The target is a phage tail protein from Flavobacteriaceae, and the sequence here may be just one domain of it. Its site is an exposed β-strand edge together with a largely hydrophobic patch beside it. The binder is a 79-residue miniprotein.

Target sequence: MSVTGKLIIDDKEINILSFSFRFNQIADINGKPTIKPIFQGLKLVIETRKDLDLADWAFAANQTKQLELRIYPAILGGKTRKLYFYDCHLVNWTNNFSSTGNQPISETLNITAAGVKGSNSTVEYSASWRTTFPQQEVEPTIIESDEPKFLGYHFENKQGEKIQAEQKITLVIQTENAEGETISINLNDDRLDFKYNNKVIENDTLTGVSITGEETRVNLITILEQE

Starting binder: ELIIDFEYFLPEIEENEDEVTITYTYEDEDDITVIFSYNKSTLIITYELSINFEDGDLDEDVVDEVIDEFFEVVFGYYR

Here is the predicted structure of the unmutated complex.
């Protein structure tokens, strides 16, 4: 009576033996975080399959894939948990053999990703090199509410560009039941500050944002962090 | 440093000159492991979640809770 993990890649569902993933975060000398976390990688151990060929992904420097980890419940009617990994590169690929076998029994994958999202999370990780932004799925739940909710925000820029100073970017705010509300958003970034309407945002807080729907877009200009 | 209360998980804290590490394991098995570390020399906090499906002993509610709590810890501090 146990849950199972599956990797979804290229329309294939593959048994996961184990996984781990890691984030790093810069802190001050007291251990207080100072910037947002950075995804450091996904390690997967998967069951070897003859119908799965990862060589083209492993050898192509520019080829990315979109991955989903599904965690299926052990009981009928339980909920499937999903973890999404976007714009993934396969960094290391190792086949594992038994001492008496002539076929691999498992494979270890080390994977980088530009985007990470949990199915229950209101926030997702996005690196500056991320190019894939699927439309967020709003899951109905038994706890649905008319109460306004701030679901999160992320930045968008032109495809393929690294976010740098003095660049036009779009802040995308995701909310629920908040149309017509006015909110304030703290935009803390270690390397960059932001301008709105040609004014530097004070205290890293953008104020007076009027919510127009489930998705609200605000144009900003990045600048180097003011000392 | 930070100690997070995961239900059914027992923390083990190790500290040396450069690093503090908190390891949470589920019961007496290492099928689910959460590791938080802080390196005093590099000033880097590391968050790691590991889940092993091989033994078939995982509890759906525990897996769901640990994943939710892990993301809450990683992202909840900097909104």
């Amino acid at each position: 009576m146990s849950v199972t993990g599956k990797l979804i890649i290229d329309d294939k569902e593959i048994n996961i033996l184990s996984f781990s993933f890691r984030f790093n975060q810069i802190a001050d000398i007291n251990g207080k975080p100072t910037i947002k976390p950075i995804f450091q990688g996904l390690k997967l151990v998967i069951e070897t399959r003859k119908d799965l060929d990862l060589a083209d992904w492993a050898f192509a420097a520019n080829q990315t894939k979109q991955l989903e980890l599904r965690i299926y419940p052990a009981i009928l009617g339980g909920k499937t948990r999903k973890l999404y990994f976007y714009d993934c590169h396969l960094v290391n690929w190792t086949n594992n053999f038994s001492s008496t076998g002539n076929q691999p029994i498992s494979e270890t994958l080390n994977i980088t990703a530009a985007g990470v999202k949990g199915s229950n999370s209101t926030v997702e990780y996005s690196a500056s090199w991320r190019t894939t932004f699927p439309q967020q799925e709003v899951e109905p739940t038994i706890i649905e509410s008319d109460e306004p909710k701030f679901l999160g925000y992320h930045f968008e820029n032109k495809q393929g560009e690294k976010i740098q100073a003095e660049q036009k970017i779009t802040l995308v705010i995701q909310t629920e039941n908040a149309e017509g509300e006015t909110i304030s958003i703290n935009l803390n970034d270690d390397r960059l500050d932001f301008k709105y309407n040609n004014k530097v945002i004070e205290n890293d807080t953008l104020t007076g944002v009027s919510i127009t729907g489930e998705e609200t877009r605000v144009n900003l200009i990045t600048i180097l962090e003011q000392e | 440093e930070l100690i997070i209360d995961f239900e059914y998980f027992l923390p083990e804290i190790e500290e040396n000159e450069d690093e503090v590490t908190i390891t949470y394991t589920y019961e007496d098995e290492d099928d689910i492991t959460v590791i938080f570390s802080y390196n005093k020399s590099t000033l880097i906090i590391t968050y790691e979640l590991s889940i092993n499906f091989e033994d078939g002993d995982l509890d759906e509610d525990v897996v769901d809770e640990v994943i939710d709590e892990f993301f809450e810890v990683v992202f909840g501090y900097y909104r």

At the start, the binder's fourth strand and the following loop run antiparallel to target residues Leu17 to Ala27, joined by backbone hydrogen bonds. The binder's helix lies alongside, against target residues including Phe21, Phe23, Ile71 and Arg81. All structures and binding effects described here are computed, and however plausible they look, none has been measured.

## Round 1: Leu49→Thr

This swap in the binder's fourth strand leaves predicted binding about the same. Like leucine, threonine lies against target Phe21 and keeps the backbone hydrogen bond to it, so a smaller, more polar side chain seems adequate. The working design keeps Leu49.

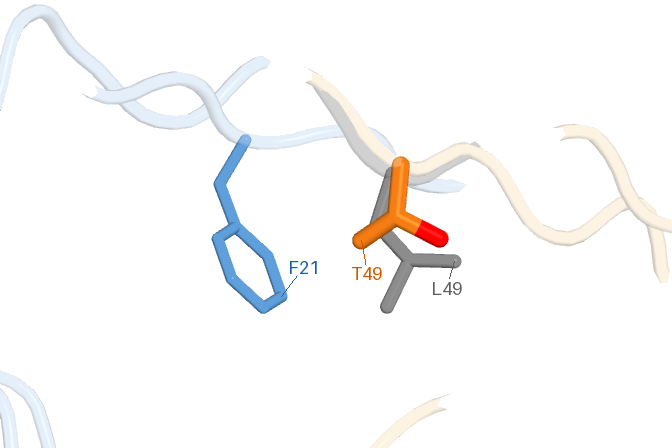
Leu49→Thr beside target Phe21, with the old side chain gray, the new one orange and target residues blue. These views use one predicted model apiece and draw its polar contacts as dashes; some don't hold up in repeat predictions, and the text doesn't count them.

## Round 2: Phe36→Ile

Phe36→Ile, in the third strand, comes out ahead in the prediction and joins the working design. Neither residue makes lasting contact with the target, so the contacts do not explain the gain. Isoleucine favors β-strands and may suit the binder's own fold better.

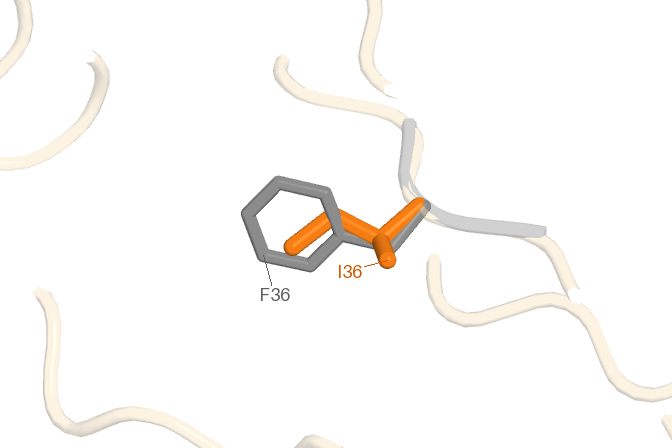
Phe36→Ile, with no target residue near enough to draw.

## Round 3: Glu60→Tyr

Placing tyrosine at this helix position is expected to enhance affinity. Glutamate touches target Pro73 and hydrogen-bonds to the backbone of Ala74. Tyrosine lies against target Ile71, Tyr72, Pro73 and Arg81, and hydrogen-bonds to the backbone of Lys79 and Arg81.

The ring probably covers this surface more fully while still offering polar bonding, outweighing the loss of both the Ala74 bond and one from binder Gly56 to target Ser2. Tyr60 is carried forward.

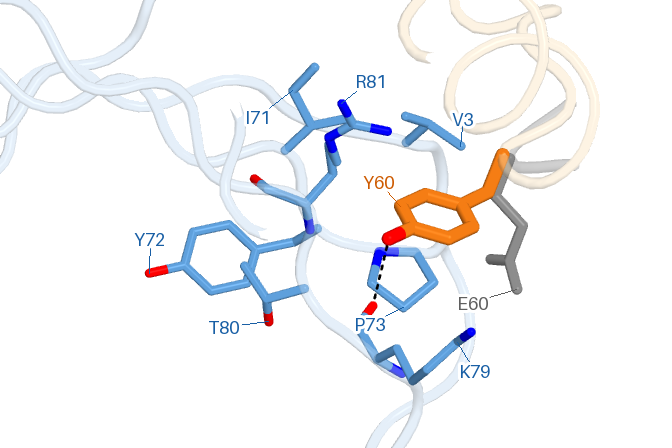
Glu60→Tyr among target Val3, Ile71, Tyr72, Pro73, Lys79, Thr80 and Arg81.

## Round 4: Phe53→Tyr

Phe53→Tyr, in the loop after the fourth strand, is predicted to impair binding. Phenylalanine nestles among target Val3, Thr4, Gly5, Ile16, Leu17, Phe19 and Ile71. Tyrosine keeps most of these and the backbone bond to Leu17, but loses Ile71.

Its hydroxyl probably fits poorly in this mostly nonpolar pocket. New contacts elsewhere, including a backbone bond from binder Glu54 to target Leu17, do not compensate, and Phe53 stays.

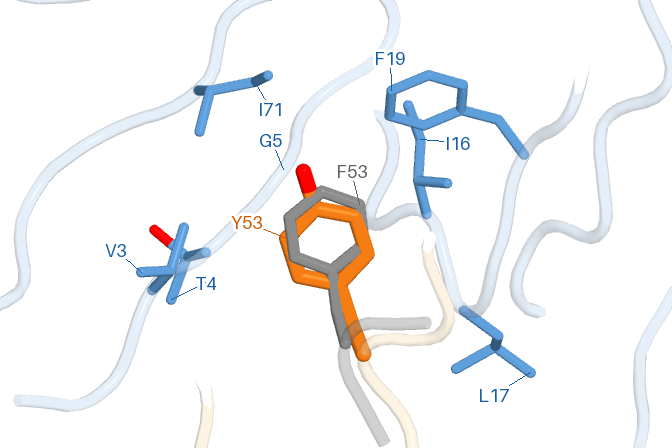
Phe53→Tyr among target Val3, Thr4, Gly5, Ile16, Leu17, Phe19 and Ile71.

## Round 5: Glu27→Gly

The prediction is essentially unchanged when this binder loop residue becomes glycine. Neither version engages the target, and the lost charge and added flexibility appear to matter little. Glu27 remains.

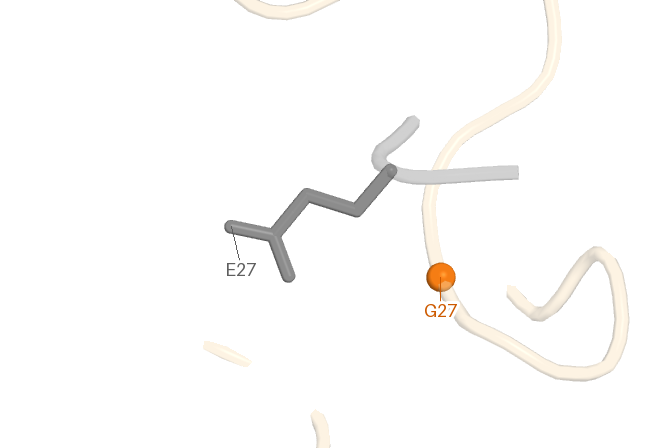
Glu27→Gly, with the old binder laid onto the new pose and no target residue close enough to show.

## Round 6: Asp55→Asn

Asp55→Asn comes out level in the prediction and is not adopted. Although close in sequence to binder Phe53, this loop position has no persistent target contact, whether charged or neutral.

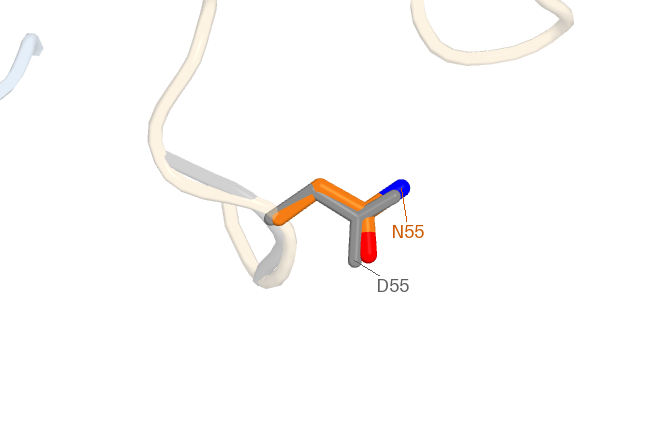
Asp55→Asn, with no target residue within drawing range.

## Round 7: Tyr38→Arg

Arginine at this third-strand position is predicted to improve binding, and the working design takes it on. Tyrosine hydrogen-bonds to the backbone of target Asp28 and rests against Gly31, whereas arginine only grazes Gly31. Binder Leu43 gains contact with target Asp28, and binder Ile45 loses target Pro33.

These contacts do not readily explain the gain. A positive charge on a very acidic binder may help near target Asp28, but no salt bridge appears.

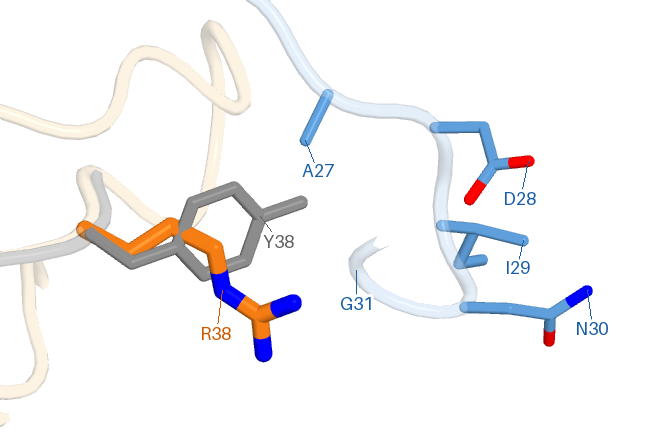
Tyr38→Arg near target Ala27, Asp28, Ile29, Asn30 and Gly31.

## Round 8: Ile44→Leu

This fourth-strand swap is expected to leave affinity much as it is. Leucine keeps isoleucine's contact with target Asn24 and also reaches Ile26, but the extra nonpolar contact brings no evident benefit. Ile44 is retained.

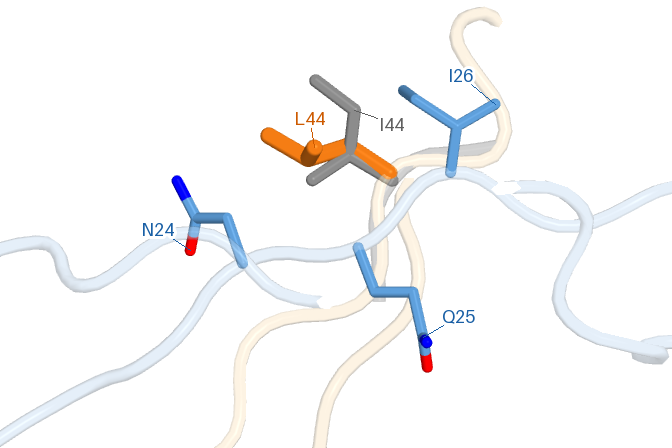
Ile44→Leu beside target Asn24, Gln25 and Ile26.

## Round 9: Phe75→Asp

Phe75→Asp, late in the helix, comes out neither ahead nor behind in the prediction. Phenylalanine meets target Phe23, Pro37, Val123 and Tyr125, while aspartate keeps only Val123. The contacts do not explain why so much can be shed, though binder Phe70 and Val74 may cover the area well enough. The working design keeps Phe75.

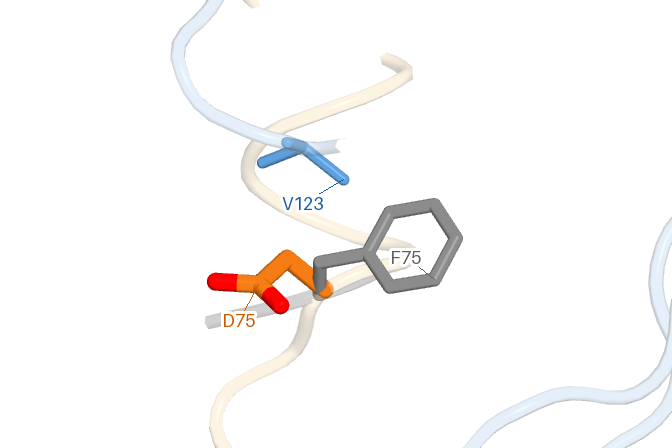
Phe75→Asp beside target Val123, with the old binder laid onto the new pose.

## Round 10: Ile44→Thr

Threonine at position 44 makes no appreciable difference to predicted binding, so isoleucine stays. Both touch target Asn24. Taken with the leucine result, this suggests that the position is not sensitive to modest changes in size or polarity.

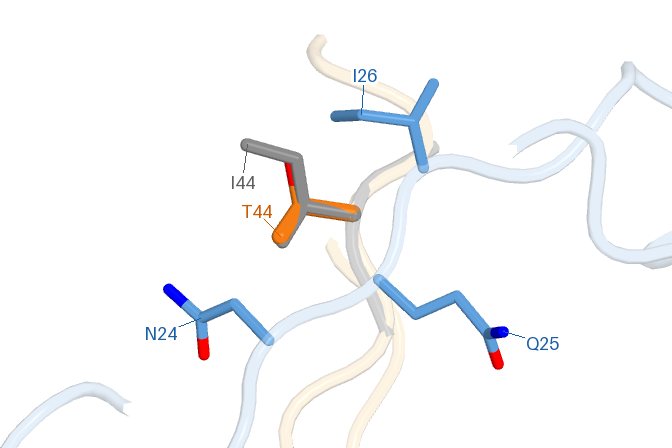
Ile44→Thr next to target Asn24, Gln25 and Ile26.

## Round 11: Ile45→Leu

With Ile45→Leu, expected affinity holds steady. Leucine loses the side-chain contact with target Ala27 but preserves the backbone bond to Gln25, which may be the more important link. The swap is set aside.

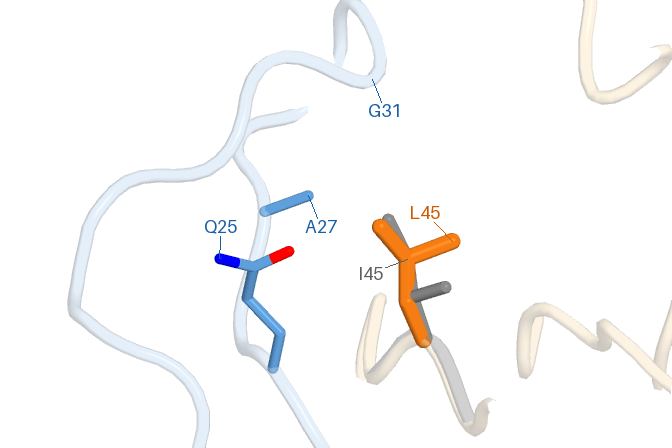
Ile45→Leu near target Gln25, Ala27 and Gly31.

## Round 12: Tyr47→Phe

Removing this hydroxyl has little effect on predicted binding. Tyrosine lies against target Phe23 and Gln25 and hydrogen-bonds to Gln25, while phenylalanine retains only the backbone bond to Phe23. Strand pairing again seems to matter more than the side chain. Tyr47 remains.

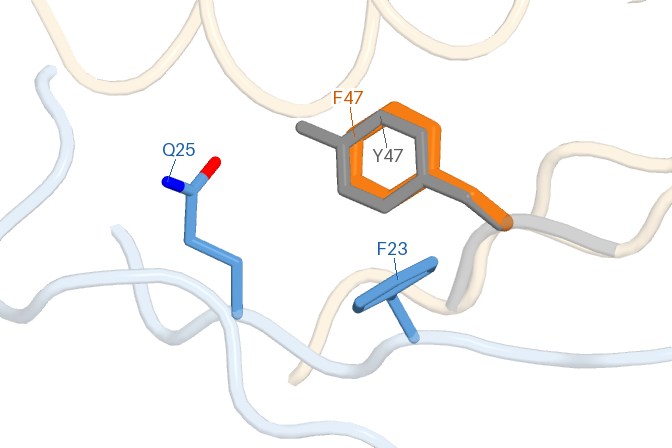
Tyr47→Phe beside target Phe23 and Gln25.

## Round 13: Glu48→Gln

Glu48→Gln, also in the fourth strand, ties with the working design in the prediction and is not kept. Glutamate touches target Arg22 without a salt bridge, which may be why its charge is dispensable. Glutamine touches Arg22 and Ser20, and binder Arg38 gains a hydrogen bond to the backbone of target Asp28.

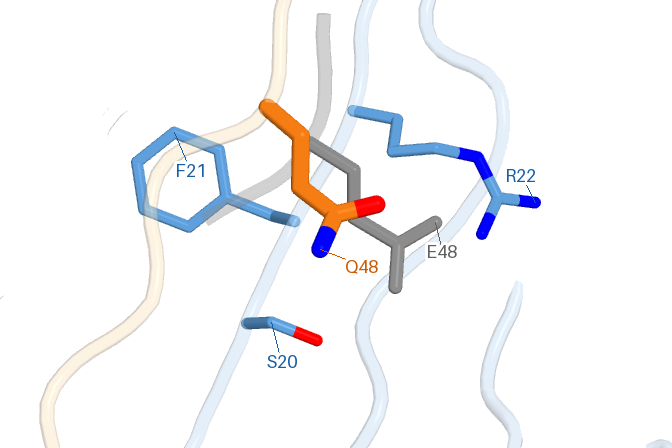
Glu48→Gln near target Ser20, Phe21 and Arg22.

## Round 14: Leu43→Lys

Lysine at the start of the fourth strand is predicted to neither improve nor impair binding. It keeps the backbone bond to target Ala27 but gives up leucine's contact with Asp28, forming no salt bridge in return. Binder Arg38 again bonds to the backbone of target Asp28. Leu43 stays.

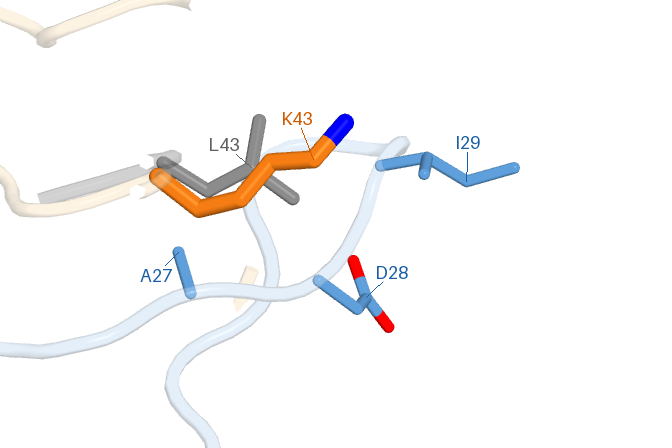
Leu43→Lys beside target Ala27, Asp28 and Ile29.

## Round 15: Gly56→Ser

This loop swap leaves expected affinity about where it was. Glycine only brushes target Ser2, whereas serine forms a hydrogen bond to it through the backbone. Binder Glu54 and Tyr78 also gain bonds to the backbone of target Leu17 and Thr34, respectively. Such exposed bonds may merely replace bonds to water, and Gly56 is kept.

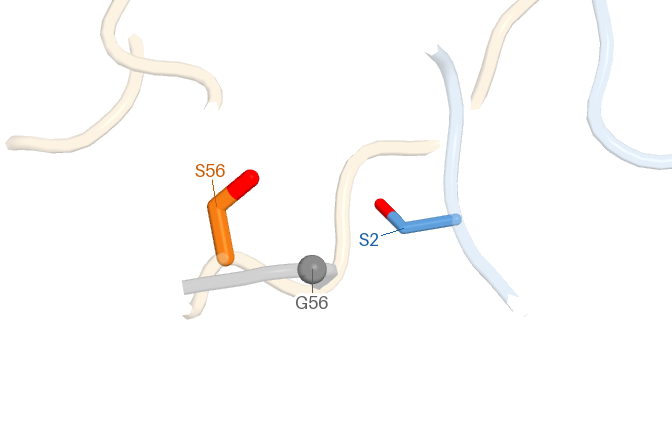
Gly56→Ser beside target Ser2, with the old binder laid onto the new pose.

## Round 16: Glu1→Asp

Shortening the binder's first side chain comes out even in the prediction. The charge is preserved and neither residue holds on to the target, so Glu1 remains.

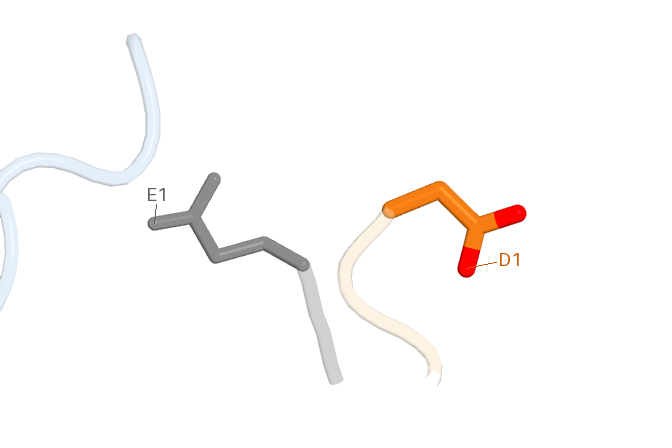
Glu1→Asp, with no target residue close enough to draw.

## Round 17: Glu54→Gln

Glu54→Gln is predicted to bind about as well as the working design. Both residues rest against target Leu17 from the binder's loop, and glutamine adds a hydrogen bond to target Gln103. That bond seems to contribute little, and the swap is not adopted.

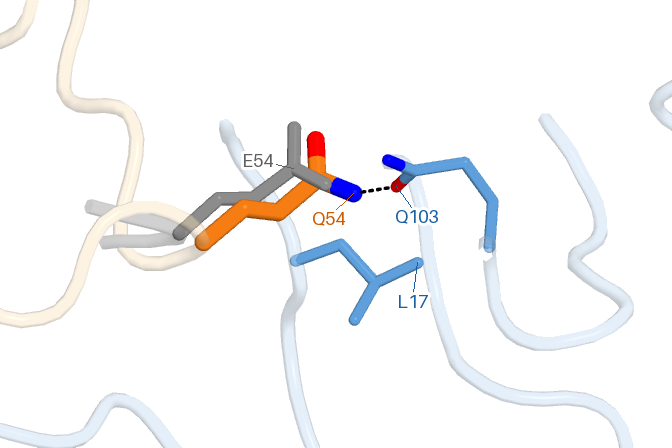
Glu54→Gln near target Leu17 and Gln103.

## The resulting design

The best design overall carries Phe36→Ile, Tyr38→Arg and Glu60→Tyr. It comes out far ahead of the starting binder in the prediction, and its interface is modelled with confidence.

Final binder: ELIIDFEYFLPEIEENEDEVTITYTYEDEDDITVIISRNKSTLIITYELSINFEDGDLDYDVVDEVIDEFFEVVFGYYR

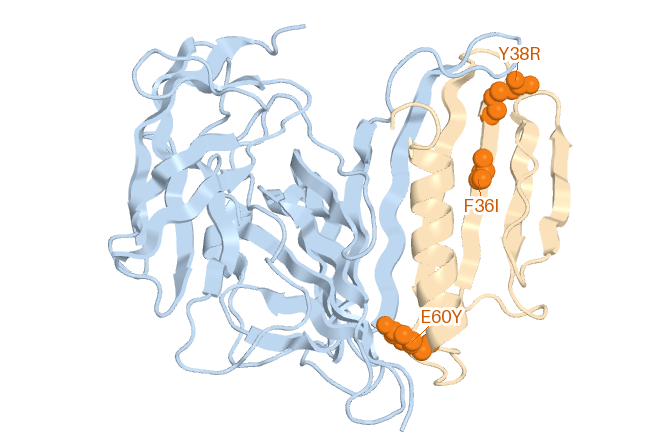
The whole final complex, with the target pale blue, the binder pale orange and the side chains that differ from the start as orange spheres.

## What the target wants

The predictions favor a strand that pairs with the target's edge, using the backbone of binder positions 43, 45, 47, 49, 51 and 53. The swaps tried from 43 to 49 are tolerated one at a time, and all preserve the backbone bonds at the swapped position.

Side-chain choice matters more at binder positions 53 and 60. The pocket by target Phe19 and Ile71 favors the nonpolar ring of Phe53, and a hydroxyl there is best avoided. The surface around target Pro73 and Arg81 favors tyrosine over glutamate at 60, probably for combining broad contact with hydrogen bonding. Ile36 and Arg38 are also favored, for reasons the contacts leave unclear.

In the modelled helix, binder Asp64 and Asp68 form salt bridges with target Arg81. Binder Val63, Ile67, Phe70, Phe71 and Val74 supply nonpolar contact across target Phe21, Phe23, Pro37, Ile71, Arg81, Leu83 and Val116. These acidic and hydrophobic side chains suit their surroundings but were not varied, and the tolerance of aspartate at 75 shows that a contact need not be essential. Extra hydrogen bonds from loop positions 54 and 56 bring no predicted gain.